Recognition of a HEPN domain by a nanobody

A helix-borne glutamate, flanked by hydrophobic and charged side chains, lay at the center of the site on the target, a HEPN domain-containing protein. A nanobody directed at this site was mutated one position at a time, and each candidate was compared with the current lead. All structures and outcomes were computed predictions about the interface, and none was measured.

Target sequence: MFDKEEFERWIAQASDTLNSARQDYSTKSYNWCCFKAQQAAEYAVKGLLKGLGVSAYGHSIVKLLRDLEIYGLSIQTLTSCAKTLDRHYVPARYPDAFTEGSPFEFYDDKTALEALSCAEKICDFCIANRKKYE

Starting nanobody, numbered sequentially along the chain: QWQLVESGGGLVQAGGSLRLSCTASGFDISNFIPGWYRQTAGNEREWVAFIFRLIGNLYADSVKGRFTISRDNAKNTVYLQMNSLKPEDTAVYYCAADDLYDPDDELYWGQGTPVTVSS

Co-folded model of the target and the binder:
């Protein structure tokens, strides 16, 4: 039985995080926009897994999507977006990813717009595939 | 055999308005993230607006408050309402669509519609 309530809790968090990422874009906090875009997609995929009663661990969207594939969902079209977002998980927050400077200096509007688009695609996928279990 | 076709461009005086239309054929625009770009002579295309399904409408700073993007899925059409036009809005405007499920992440592009805003 699909756990609709657990799915909806996680999708609500994903949606809220995505809205926060949009606000960061508008204020030109592009590294934070990218980080929150990754988080939103992670929460959406975890929501679908938890709705299916599947354990959902870690922060890799790529790995989490592969777990969904076991249940017959085609995730091939999301792989590029998942890899793009996974790249932001650490470097968007930590200066250690750069030889000099801080993350905010190395992120731009183009990178953040791409991250938002990727998060949109992954979140929409999870919402659309929830309907298969109604 | 897919196509995006823009219309509604033209010459307008500063302070005026134009409404651009973009009609998709050969595919269902509702499965895409539609948007508008513009290009001035000698420059790269600049993003103007997108309609996200979950995020909502997003606008470039230069057009916020003056431009409104919208869609009519029944007509397979996307619009850009451009108000309070300035000479710096003079550009060729391109409709774009980002496929929600395309692994190559390529934008679909229209042919462009020129807009000239005279002072």
């Amino acid at each position: 039985m699909f756990d609709k309530e657990e799915f909806e809790r996680w999708i609500a968090q994903a949606s809220d995080t995505l809205n926060s990422a949009r606000q960061d874009y508008s204020t030109k906090s592009y590294n934070w926009c990218c980080f929150k875009a990754q988080q939103a997609a992670e929460y959406a995929v975890k929501g679908l897994l938890k709705g299916l009663g599947v354990s959902a661990y870690g922060h890799s969207i790529v790995k989490l999507l592969r777990d969904l594939e076991i249940y017959g969902l085609s995730i091939q079209t999301l792989t590029s977006c998942a890899k793009t977002l996974d790249r932001h998980y650490v470097p968007a927050r930590y200066p250690d990813a750069f030889t000099e400077g801080s993350p905010f200096e190395f992120y731009d509007d183009k990178t953040a717009l791409e991250a938002l688009s990727c998060a949109e695609k992954i979140c929409d996928f999870c919402i659309a595939n929830r309907k298969k279990y109604e | 055999q897919w196509q995006l076709v823009e219309s509604g461009g033209g010459l307008v005086q500063a302070g005026g308005s134009l409404r651009l239309s973009c009609t998709a054929s050969g595919f269902d625009i509702s499965n895409f993230i539609p948007g508008w770009y513009r290009q001035t002579a000698g420059n790269e295309r600049e993003w103007v607006a997108f309609i996200f399904r979950l995020i909502g409408n997003l606008y470039a700073d230069s057009v916020k408050g003056r431009f409104t993007i919208s869609r009519d899925n029944a007509k397979n059409t996307v619009y850009l309402q451009m108000n309070s036009l300035k000479p710096e809005d003079t550009a060729v405007y391109y409709c774009a669509a980002d496929d929600l499920y395309d692994p190559d992440d390529e934008l679909y592009w229209g042919q462009g519609t020129p807009v000239t805003v005279s002072s």

In the starting model, binder residues F52, R53, L54 and I55 of CDR2 gathered around that glutamate, E120. CDR3 approached target K121, while the framework met target Y25, K28 and L113.

Candidate 1. Under R53N, predicted affinity for the target fell sharply. The CDR2 arginine had formed a salt bridge with target D124 and a backbone hydrogen bond to E120. The mutant could not be placed with confidence, but a short, neutral asparagine would be unable to preserve the salt bridge.

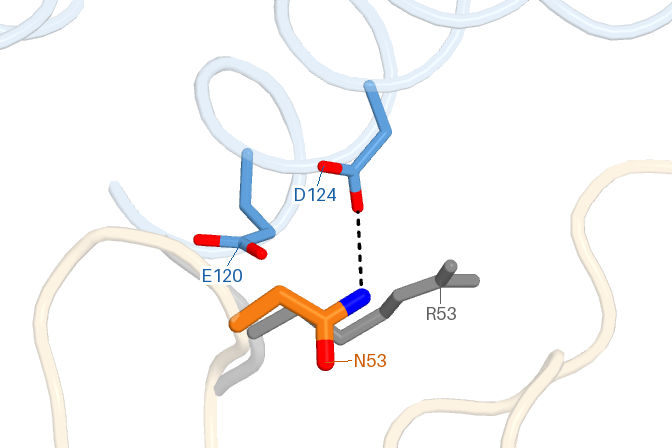
R53N beside target E120 and D124, with the old side chain in gray, the new one in orange and target residues in blue. Throughout, dashed lines are the polar contacts of just the one model drawn; only those that persist from model to model count as bonds in the text.

Candidate 2. Mutation D98E registered a drop in predicted affinity. In CDR3, D98 had paired with target K121. Glutamate retains the charge but adds a methylene, which suggested that reach mattered, although no reliable pose was available to show it.

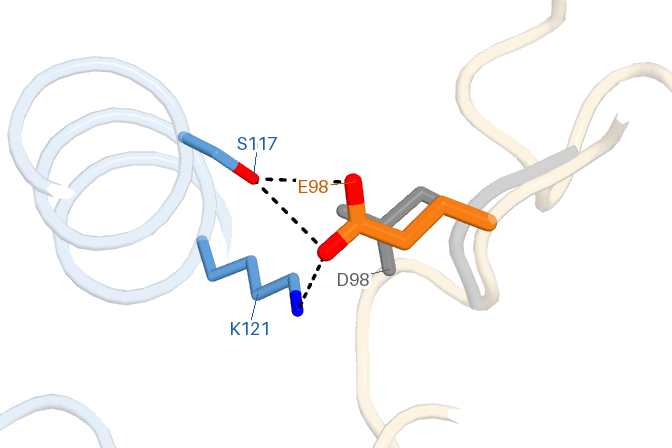
D98E with target S117 and K121.

Candidate 3. L54Y gave a much worse predicted binder. This CDR2 leucine had nestled against target L18, E120, C123 and I127, with a backbone hydrogen bond to E120. The placement of tyrosine was uncertain, and its ring may have been too large for this mostly nonpolar patch.

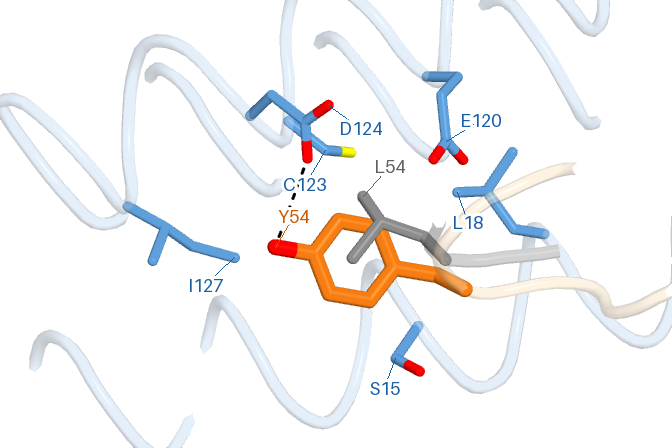
L54Y among target L18, E120, C123 and I127.

Candidate 4. With L54N, modelled affinity dropped steeply. Asparagine is close to leucine in size, so bulk was an unlikely cause. No dependable pose emerged, but a polar amide would probably be a poor partner for target L18 and I127.

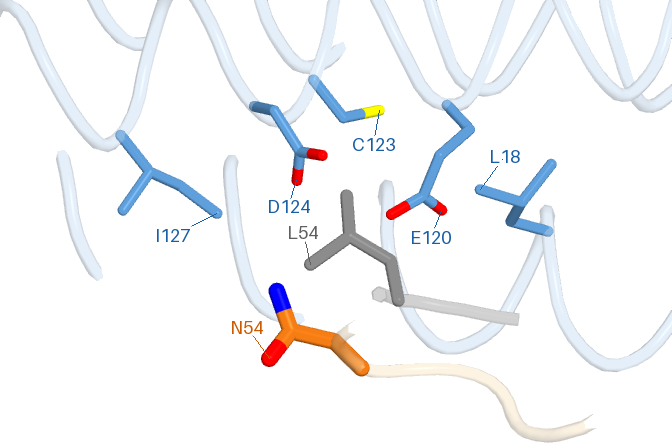
L54N with target L18, E120, C123 and I127.

Candidate 5. For L58V, the affinity prediction pointed down. Binder L58, in CDR2, had rested against target R22 and Y25. The new contacts were unresolved, but valine, though still hydrophobic, may have been too short to reach those side chains.

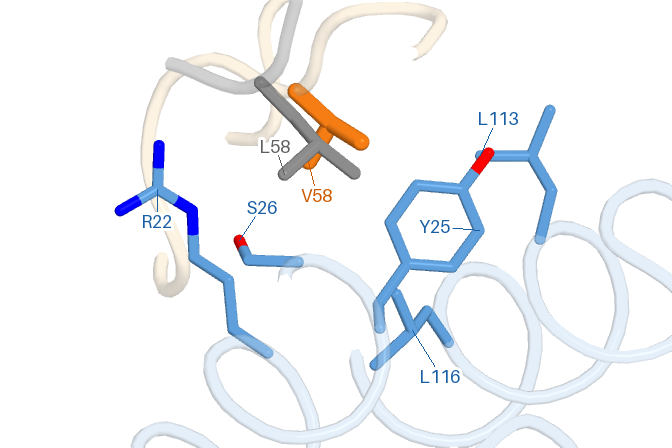
L58V near target R22, Y25 and L113.

Candidate 6. L54H made a far poorer binder in the prediction. No trustworthy pose showed how histidine met target L18, C123 and I127. Taken with tyrosine and asparagine, it suggested that the patch preferred leucine's combination of aliphatic character and moderate size.

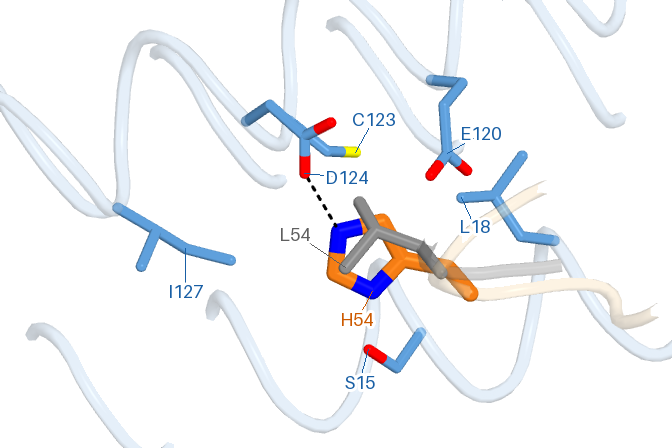
L54H beside target L18, E120, C123 and I127.

Candidate 7. Under I33H, computed affinity went down markedly. Binder I33, in CDR1, had only grazed target S117 and E120, and the mutant's position was uncertain. Such faint contacts did not explain so large a loss.

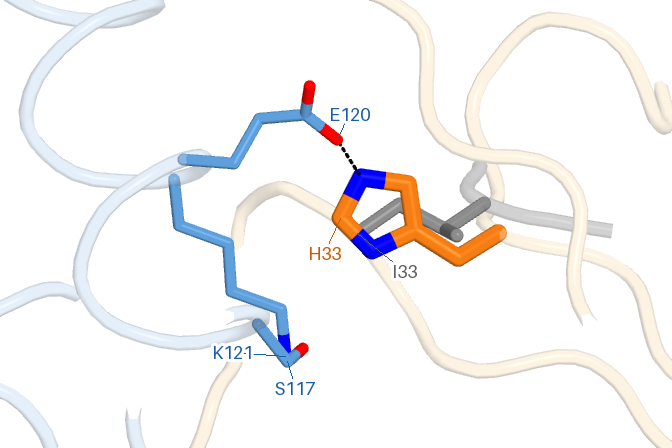
I33H with target S117, E120 and K121.

Candidate 8. Mutation F52K registered a large fall in predicted affinity. The CDR2 phenylalanine had lain across target L113, S117 and E120. Lysine might in principle pair with the glutamate, but no convincing arrangement was found. A flexible, charged chain was probably a poor substitute for the broad face of the ring.

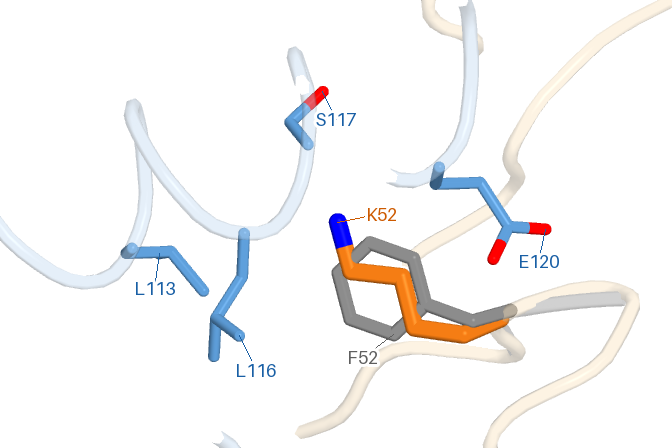
F52K laid onto the earlier design's pose, with target L113, S117 and E120.

Candidate 9. R53T yielded a much weaker predicted binder. Its contacts could not be assigned, but threonine, like asparagine, lacks the length and charge with which arginine had engaged target D124. Both results were consistent with an important salt bridge.

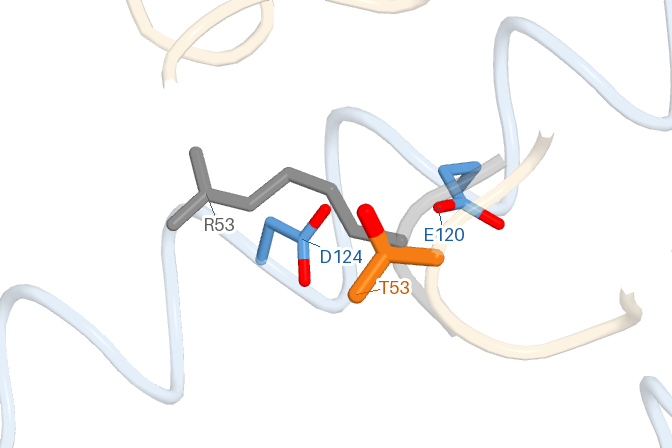
R53T beside target E120 and D124.

Candidate 10. With L100Q, expected affinity declined. The CDR3 leucine had leaned on target K121, whose side chain offers a hydrocarbon stem as well as a charge. Glutamine may have covered that stem less well, though its placement remained in doubt.

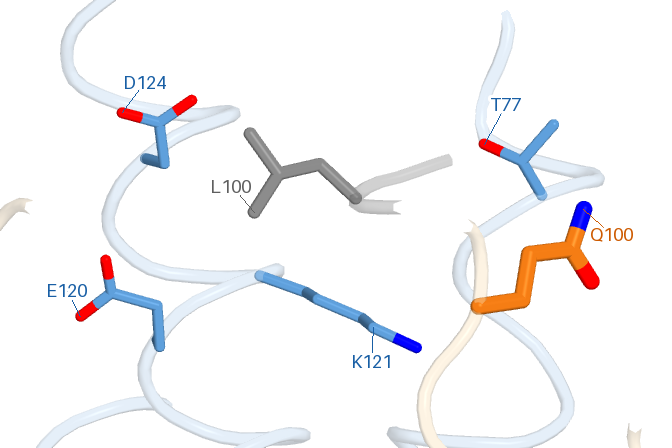
L100Q overlaid on the earlier design's pose, near target T77, K121 and D124.

Candidate 11. For L58W, the affinity prediction came out far lower. Tryptophan had no well-defined pose where leucine had met target R22 and Y25. Since both a smaller and a larger hydrophobic residue had fared worse, shape appeared to matter here. The starting design remained the current lead.

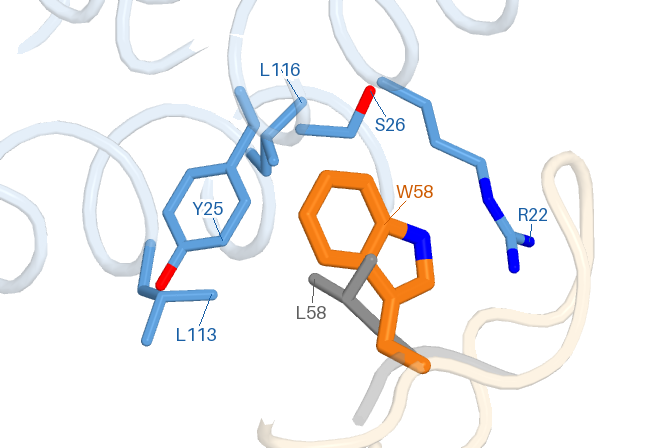
L58W with target R22, Y25 and L113.

Candidate 12. N57A produced a better predicted binder and became the current lead. The hydrogen bond from this CDR2 position to target R22 ran through the backbone, and alanine preserved it. Nearby, binder I55 lost its backbone hydrogen bond to target E120. The contacts thus left the gain unexplained, although the asparagine side chain appeared dispensable.

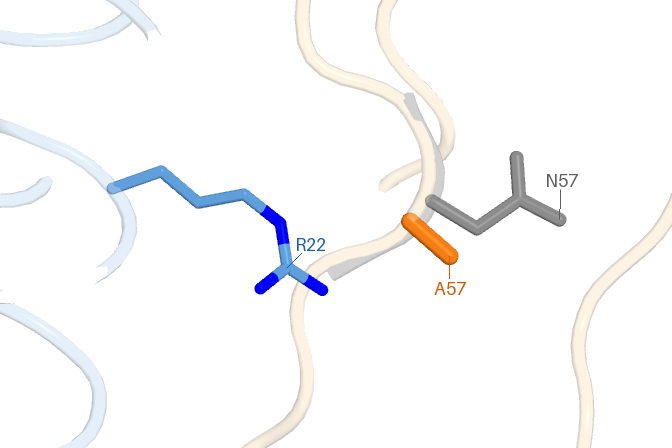
N57A beside target R22.

Candidate 13. Under D105N, predicted affinity rose, and the mutation joined N57A in the current lead. A salt bridge from this CDR3 position to target K121 became a hydrogen bond. Binder D98 already paired with that lysine, so a neutral amide may have kept a polar contact while easing repulsion between the binder's carboxylates.

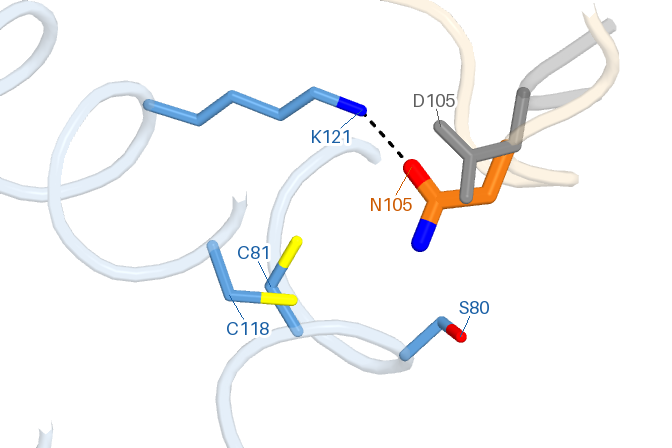
D105N with target S80, C81, C118 and K121.

Candidate 14. Mutation F52Y registered a gain in predicted affinity and was carried forward with N57A and D105N. Tyrosine kept the ring against target S117 and E120 and added a hydrogen bond to S117. Its packing against target L113 lapsed, as did that of binder L58 against target R22. The new bond plausibly outweighed those losses, with tyrosine supplying polarity while retaining the ring that lysine had lacked.

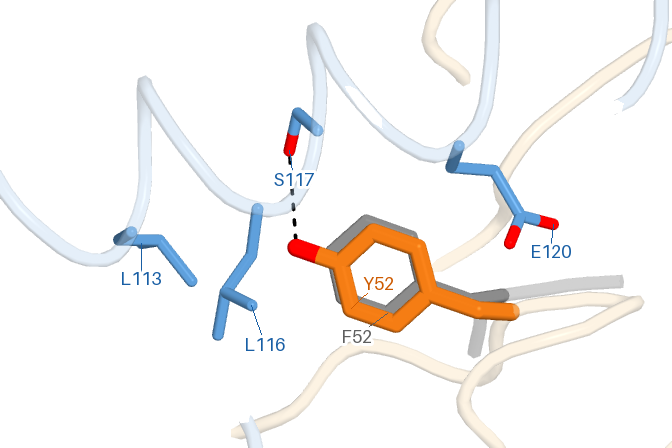
F52Y among target L113, L116, S117 and E120.

Candidate 15. I55M gave a far worse predicted binder and was not retained. In the current lead, this CDR2 isoleucine fitted against target L18, R22 and L116, with backbone hydrogen bonds to R22 and, once again, E120. The mutant could not be positioned reliably. Methionine is also hydrophobic, so the loss may have reflected a need for isoleucine's compact, branched shape.

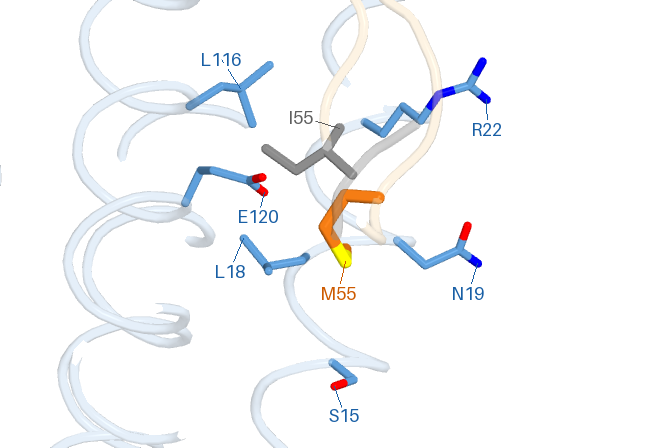
I55M laid onto the earlier design's pose, with target L18, R22 and L116.

Candidate 16. Under D98E, now made in the triply mutated lead, predicted affinity fell sharply, and aspartate was kept. Glutamate maintained the salt bridge to target K121 and formed a hydrogen bond to target S117, while binder L58 regained contact with target R22. However, binder Y52 lost its bond to S117, and binder I33 lost the packing it had by then acquired against target E120 and K121. The longer side chain may have fitted poorly in both backgrounds, with competition for the serine adding to the cost here.

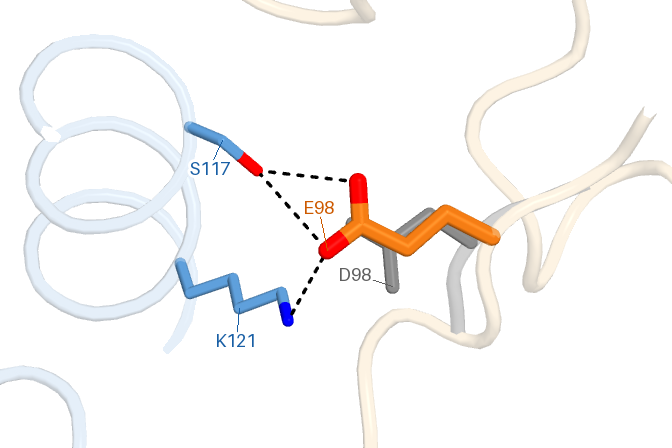
D98E beside target S117 and K121.

The best design overall was candidate 14, which combined F52Y, N57A and D105N. It was predicted to bind far better than the starting nanobody, and its interface was modelled with moderate confidence.

Final sequence: QWQLVESGGGLVQAGGSLRLSCTASGFDISNFIPGWYRQTAGNEREWVAFIYRLIGALYADSVKGRFTISRDNAKNTVYLQMNSLKPEDTAVYYCAADDLYDPDNELYWGQGTPVTVSS

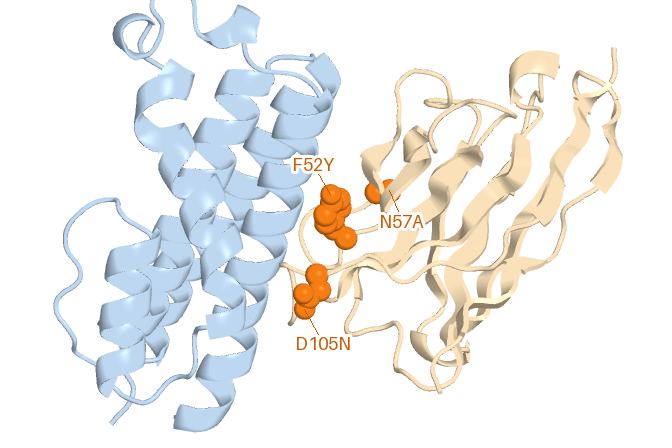
The whole final complex, with the target in pale blue, the binder in pale orange and the side chains that differ from the start as orange spheres.

For this target, the predictions favored a closely fitted CDR2 around target E120. On the binder, that meant arginine at 53 to pair with target D124, leucine at 54 and isoleucine at 55 for the nonpolar surface around target L18, and leucine at 58 against target Y25. Position 52 did best with an aromatic ring able to hydrogen-bond to target S117, while alanine served at 57, where the contact was through the backbone. Binder W47, F50, D61, Y101 and P103 also touched the target, but their preferences went untested.

Around target K121, the predictions favored a binder with the short acid aspartate at 98, aliphatic residues at 33 and 100, and neutral asparagine at 105, although that asparagine's hydrogen bond was not evident in the final model. They disfavored short, neutral residues at 53, polar or aromatic residues at 54, lysine at 52, histidine at 33 and glutamine at 100. Even the conservative mutations I55M, L58V and D98E lowered predicted affinity, which suggested that side-chain length and branching needed to be matched as carefully as charge and polarity.